# Comparing mutations in a minibinder against a Ureaplasma DUF4258 protein

The target is a DUF4258 domain-containing protein from Ureaplasma.

Target sequence: MSYYYKSKFRITDHALARFRERAASTDVNIKNLSDTFIIPIINERILGIRPLNSLNDNFHIYMDPKNKGYYFLVDKYTNTIISYTKRTNKNDFYHIKKVK

Starting binder: DVITAEDLRDFDPFVQELMREDIADLLDSPLSEREKRRVLRRVRRAIRRVLRKFRTRRERNWALIDIADILDDAIDDVEKFDRGLDAFNAALDQ

A model of the two together, with the target as the first chain:
Amino acid sequence: MSYYYKSKFRITDHALARFRERAASTDVNIKNLSDTFIIPIINERILGIRPLNSLNDNFHIYMDPKNKGYYFLVDKYTNTIISYTKRTNKNDFYHIKKVK
Amino acid sequence: DVITAEDLRDFDPFVQELMREDIADLLDSPLSEREKRRVLRRVRRAIRRVLRKFRTRRERNWALIDIADILDDAIDDVEKFDRGLDAFNAALDQ
Repeated sequence: MSYYYKSKFRITDHALARFRERAASTDVNIKNLSDTFIIPIINERILGIRPLNSLNDNFHIYMDPKNKGYYFLVDKYTNTIISYTKRTNKNDFYHIKKVK
Repeated sequence: DVITAEDLRDFDPFVQELMREDIADLLDSPLSEREKRRVLRRVRRAIRRVLRKFRTRRERNWALIDIADILDDAIDDVEKFDRGLDAFNAALDQ
């Protein structure tokens, strides 16, 4: 789907900083990019995937396809990316709706 | 123990669980018991500041997510945790 090129997501300063820090392990170029270039990269990663939903439906969870084990946490109401962090077995989203 | 269910009850259940998992991971870590208690006391104080400063559920949840992410650093790098929490607290003062 090539026609959606603009970000529909806002992103907090915290999430941007964590993405720059933690995604650099799989793409060293990210560390040196300005925010204006990083935001399209984040949108490209999210664009092609279906999110998981939190159990009470307040959050979307987008697993990063380019950095195994990391995900974007999105506030559904504001459509804002608020965190980028590593999934652990204990954080295995047992508060997430299972969609078949 | 240091951070109670009462401290977390007003946050979204998903966010509460993120914090509980980080607390459990810290308690299972090789840090000394003194360091574990110090870290959790700092986190509890930050949680209480969030509850006093922010009135909306969204603001509170976003702040607790930040704190949980900062706490996650403590297992591998307690100095990074301390710097992150200092920055978080400084941002609250604005």

All structures and binding effects here come from computation rather than measurement.

## Step 1: F14->M

The F14->M variant is predicted to bind far less strongly than the starting design, our first baseline. In binder helix 2, F14 rests against target S54, F59, I61 and L73. The variant cannot be placed reliably, but a flexible methionine probably covers this mostly hydrophobic patch less well than a broad ring. F14 stays.

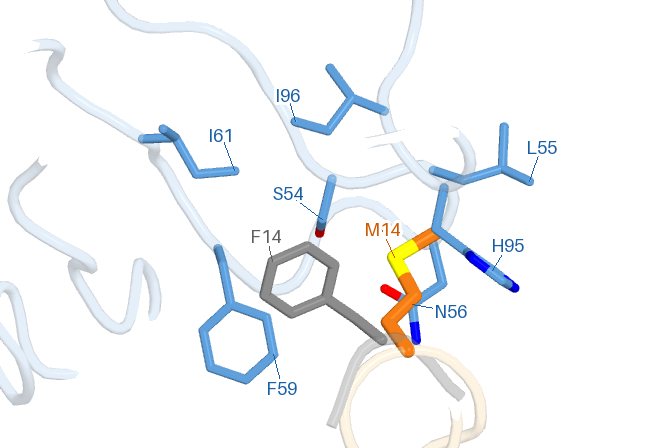
F14->M overlaid on the baseline pose near target F59 and I61, with the old side chain gray, the new one orange and target residues blue. Here and below, any dashes link polar atoms that lie close in one sampled model; the text goes by what most predictions agree on, which may be fewer bonds.

## Step 2: W62->D and D66->F

In the model, W62->D with D66->F makes the binder much less sticky toward the target. Both sit in binder helix 4, where W62 lies against target T12, D75, T78, T80 and I82 and hydrogen-bonds to D75, while D66 touches target H14.

No dependable pose emerges. Replacing a large ring with a small acid beside target D75 plausibly costs packing and adds repulsion, though either mutation could contribute. Neither is kept.

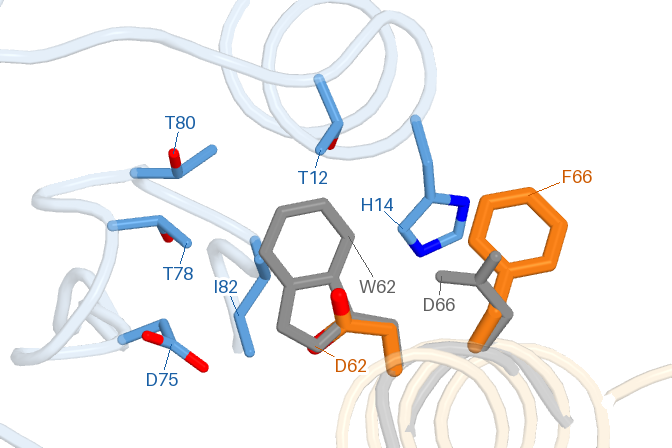
W62->D and D66->F overlaid on the baseline pose near target H14, D75, T80 and I82.

## Step 3: R58->I

Predicted affinity for R58->I is compromised. R58, in binder helix 4, forms a salt bridge with target D75 and leans on target Y77 and T78. Isoleucine has neither its reach nor its charge, which may explain the loss, although the variant's placement is uncertain. R58 stays.

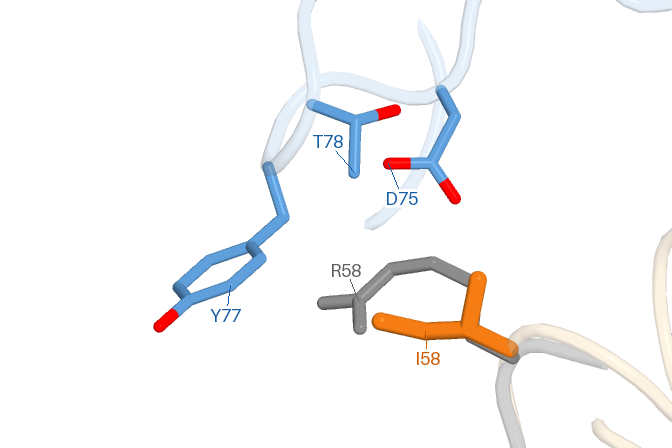
R58->I overlaid on the baseline pose beside target D75, Y77 and T78.

## Step 4: D12->H and E17->V

With D12->H and E17->V, computed affinity is about the same as the baseline's. Binder loop residue D12 hydrogen-bonds to target N56 and N58 and touches F59. Histidine does a similar job, bonding to target D57 and N58 while still meeting F59.

In binder helix 2, V17 gives up the contact E17 makes with target H95. Binder F14 also loses target S54, and binder R58 loses its salt bridge. These changes may be minor or may offset the new contacts. The baseline stands.

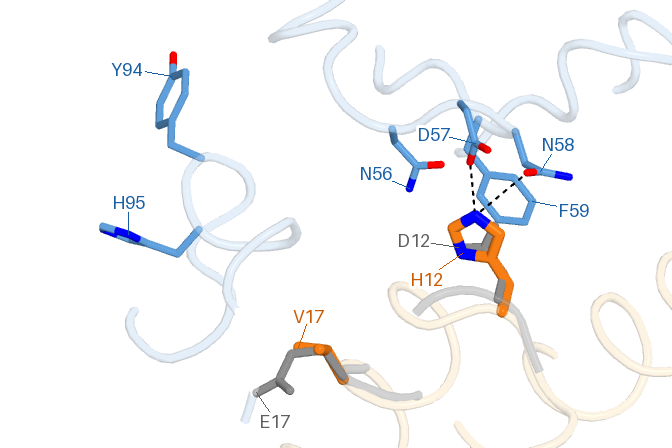
D12->H and E17->V with target N56, D57, N58, F59 and H95.

## Step 5: E21->Q and I65->M

The modelled grip with E21->Q and I65->M is far looser than before. Binder E21, in helix 2, touches target N91, while I65, in helix 4, nestles against F59, L73 and I82 on the target's strands. Disturbing that hydrophobic fit is a reasonable suspect, but there is no trustworthy pose and the mutations are not tested separately. Both are dropped.

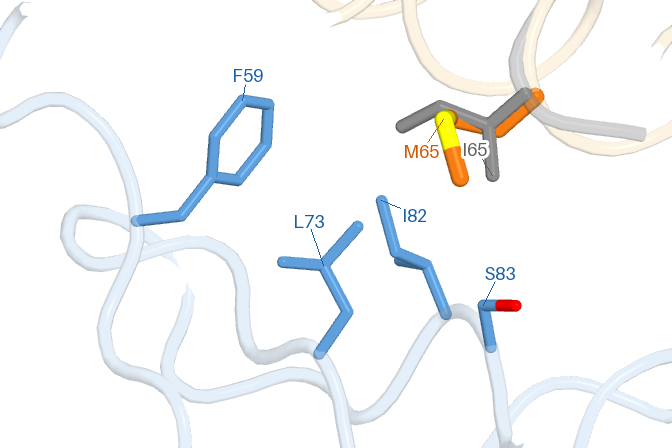
I65->M among target F59, L73, I82 and S83.

## Step 6: L18->M and W62->H

The variant with L18->M and W62->H is predicted to bind less strongly than the baseline. L18, in binder helix 2, only grazes target Y71 and L73, whereas binder W62 covers a broad patch around target D75. Histidine can still hydrogen-bond, but its smaller ring may cover too little. The binding geometry is unresolved, and M18 could share the blame. Neither carries forward.

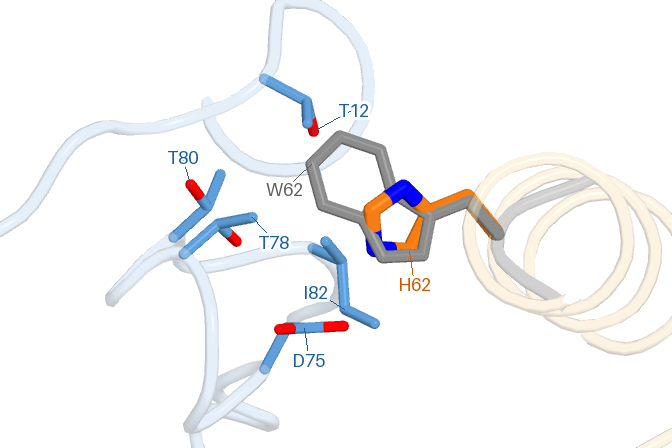
W62->H overlaid on the baseline pose near target T12, D75, T78, T80 and I82.

## Step 7: E21->N

In the prediction, E21->N renders the binder stickier toward the target. The shorter, neutral side chain touches target K90 instead of N91, and binder R58 loses its salt bridge to target D75. These contacts do not readily explain the gain, though removing an acid near target D92 might help. This variant becomes the baseline.

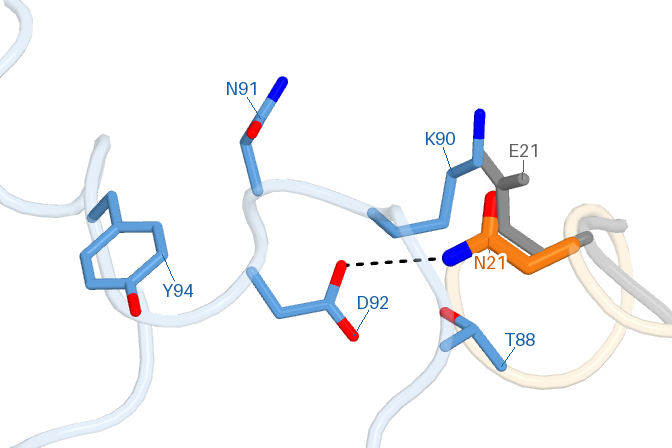
E21->N beside target T88, K90, N91 and D92.

## Step 8: R58->V

Expected affinity for R58->V is severely compromised. In this baseline, binder R58 lies along target Y77 and T78 without the salt bridge, so that bond alone is unlikely to explain its value. Valine, like isoleucine earlier, yields no reliable pose. Both are short and beta-branched, suggesting that this helical position benefits from a long side chain that reaches the target loop. R58 stays.

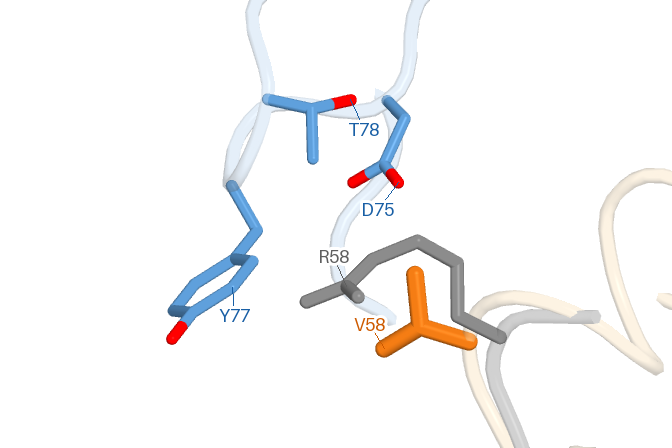
R58->V near target D75, Y77 and T78.

## Step 9: D66->L and D69->E

With D66->L and D69->E, computed affinity is far lower than the baseline's. Binder D66 touches target H14. Its helix 4 neighbor D69 hydrogen-bonds to that histidine and forms salt bridges with target R18 and R22.

Glutamate keeps the charge but adds length, which may spoil this network's geometry. Alternatively, a hydrophobic residue at binder position 66 may be unwelcome, as is also possible in step 2. The model settles on no clear arrangement, and both mutations are dropped.

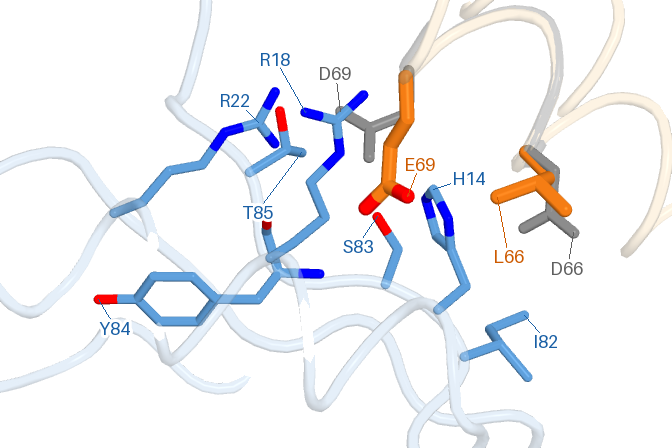
D66->L and D69->E overlaid on the baseline pose near target H14, R18 and R22.

## Step 10: D12->L

The D12->L variant's predicted grip is much looser than before. Leucine's side chain cannot replace the hydrogen bonds from binder D12 to target N56 and N58. Its own contacts are uncertain, but the tolerance of histidine in step 4 suggests that hydrogen bonding matters more here than negative charge. D12 stays.

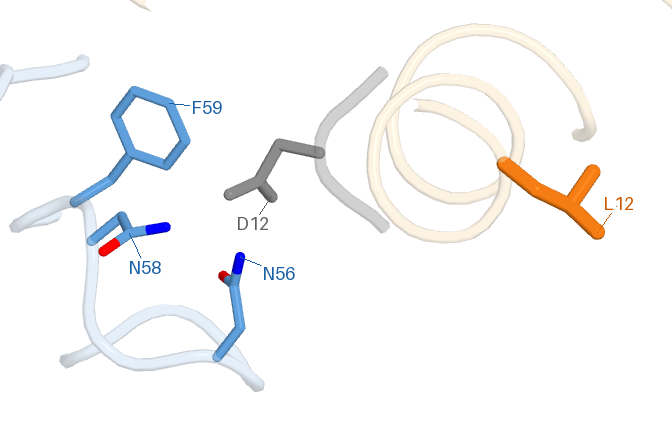
D12->L overlaid on the baseline pose beside target N56, N58 and F59.

## Step 11: D12->N and N21->Y

The variant with D12->N and N21->Y is expected to bind less strongly than the baseline. Binder N12 keeps the hydrogen bond to target N58 but loses N56 and F59. Binder Y21 leaves target K90, touches N91 and hydrogen-bonds to T88. Thinner contact at position 12 or extra bulk at 21 could be responsible. Neither mutation is kept.

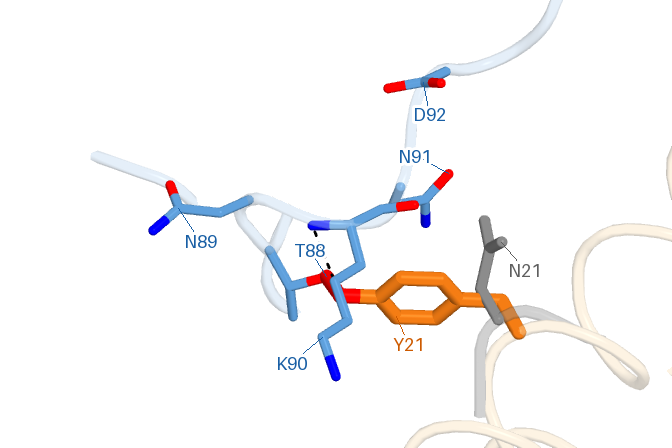
N21->Y beside target T88, K90 and N91.

## Step 12: D22->R and D72->L

In the model, D22->R with D72->L makes the binder far stickier. D22, in binder helix 2, has no lasting target contact, whereas arginine reaches out to hydrogen-bond with target T88 and form a salt bridge with D92. In binder helix 4, D72 only brushes target R22 and T85, while leucine settles against target T88.

Binder N21 also shifts from target K90 to N89 and N91, although binder D69 loses some contact with target R18. The pair seems to secure the target's 88–92 loop through both polar and nonpolar contacts, and neither mutation can be credited alone. Both enter the baseline.

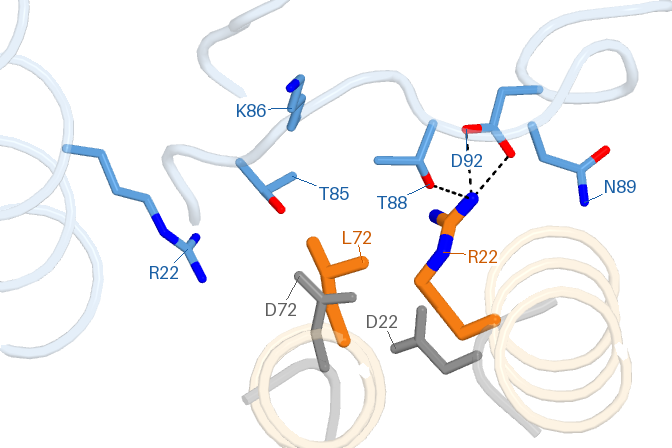
D22->R and D72->L with target R22, T85, T88, N89 and D92.

## Step 13: A24->T and D25->N

Predicted affinity for A24->T with D25->N is reduced. In binder helix 2, A24 skims target N89, and threonine finds no steady partner. Binder D25 hydrogen-bonds to target T88 and N89, while asparagine merely touches T88.

Binder N21 also loses its hold on target N89 and N91. Weaker engagement of this loop apparently outweighs the contacts gained by binder D12 and R22. The baseline is unchanged.

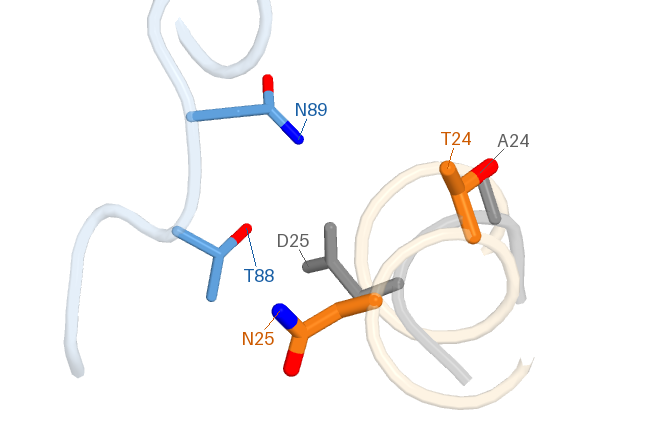
A24->T and D25->N beside target T88 and N89.

## Step 14: W62->Y and D66->R

With W62->Y and D66->R, computed affinity is higher than the baseline's. Binder Y62 loses target T12 but keeps the packing against D75, T80 and I82, and hydrogen-bonds to T78 as well as D75. Binder R66 touches target H14, as the aspartate does.

Elsewhere, binder R58 regains its salt bridge, D12 meets target F59, and F14 trades target I96 for N56. A ring tipped with a hydroxyl plausibly suits the partly polar patch around target D75, although R66 may contribute too. Both mutations carry forward.

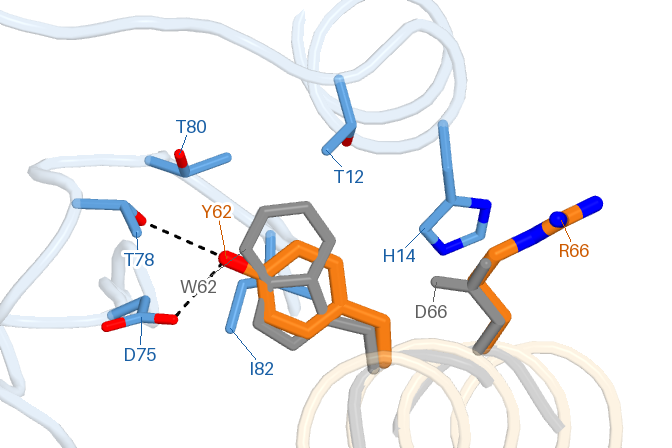
W62->Y and D66->R with target H14, D75, T78, T80 and I82.

## Step 15: E17->Q and N89->L

The modelled grip with E17->Q and N89->L is about as tight as before. Binder Q17 rests on target H95 in place of glutamate's faint contact with target N91. Binder position 89, in helix 5, makes no steady target contact either way. Binder D25 loses its hydrogen bond to target N89 and binder L72 slips off target T88, with no evident net cost. The baseline stands.

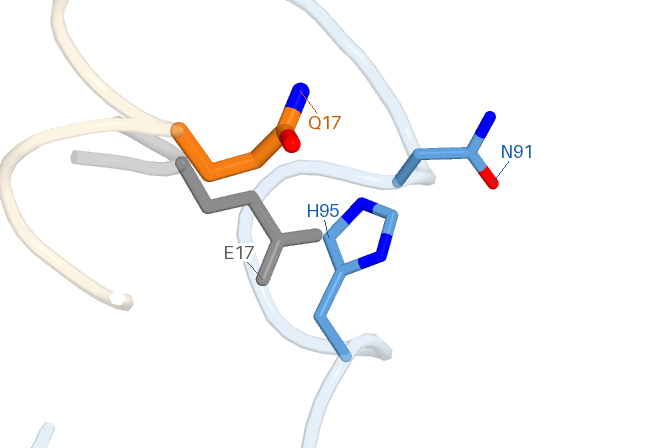
E17->Q near target N91 and H95.

## Step 16: Y62->D and K80->A

The variant with Y62->D and K80->A is predicted to bind far less strongly than the baseline. Binder D62 still touches target I82, but loses tyrosine's hydrogen bonds and puts a negative charge beside target D75. In binder helix 5, A80 removes a salt bridge with target E21, along with an unfavorable approach to target R18.

Binder D12 and F14 also lose contacts. Both variants carrying D62 fare much worse, consistent with repulsion and lost packing, though neither isolates it. The pair is dropped.

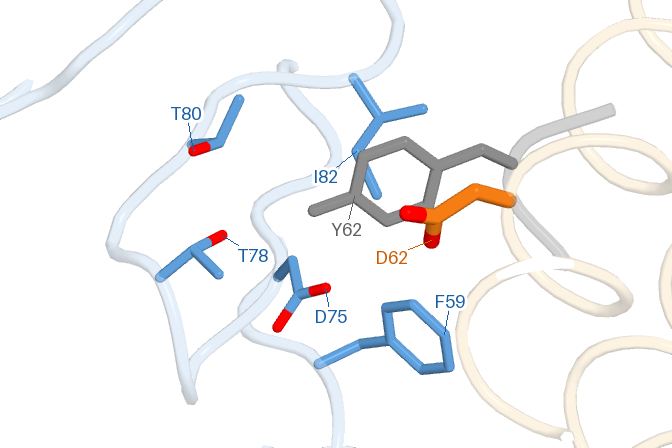
Y62->D near target D75, T78, T80 and I82.

## Step 17: V15->T and Y62->F

In the prediction, V15->T with Y62->F leaves the binder less sticky. V15, in binder helix 2, sits against target F59, which the more polar threonine hardly reaches. Binder F62 still meets target D75 and I82, but without the hydroxyl it cannot hydrogen-bond to D75 or T78.

Binder D12 and F14 lose contacts too, and R58 moves from target T78 to Y77. Either the weaker hydrophobic contact or the missing hydrogen bonds could explain the decline. Neither mutation is kept.

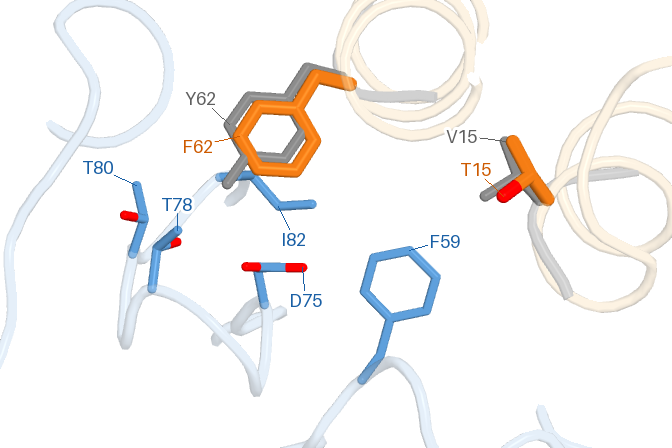
V15->T and Y62->F with target F59, D75, T78 and I82.

## The resulting design

The best design is the step 14 variant, which carries E21->N, D22->R, W62->Y, D66->R and D72->L and is predicted to bind far more strongly than the start.

Final binder: DVITAEDLRDFDPFVQELMRNRIADLLDSPLSEREKRRVLRRVRRAIRRVLRKFRTRRERNYALIRIADILLDAIDDVEKFDRGLDAFNAALDQ

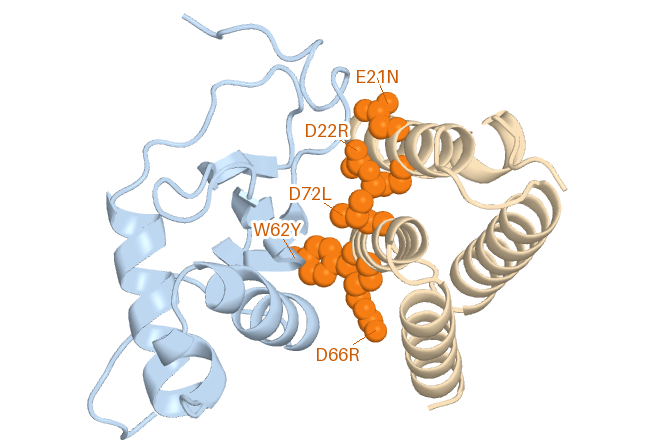
The whole final complex, with the target pale blue, the binder pale orange and side chains that differ from the start as orange spheres.

## What this target wants from a binder

The predictions favor a hydrophobic center, with binder F14, V15 and I65 covering the patch formed by target F59, I61, L73 and I82. Beside it, they favor a large aromatic that can hydrogen-bond at binder position 62 (best as tyrosine paired with R66), a long arginine at 58 and a hydrogen-bonding residue at 12.

Around that center, they favor matched polar chemistry. Binder D69 and D73 supply acids for target R18 and R22, and binder K80 pairs with target E21. The target's 88–92 loop is best engaged by a small amide at binder position 21, arginine at 22, aspartate at 25 and leucine at 72.

The clearest things to avoid in the binder are methionine at 14, leucine at 12, and isoleucine or valine at 58, each of which lowers predicted affinity on its own. Paired mutations also argue, less directly, against an acid at 62 and against assuming that conservative swaps at 15, 25, 62, 65 or 69 are harmless.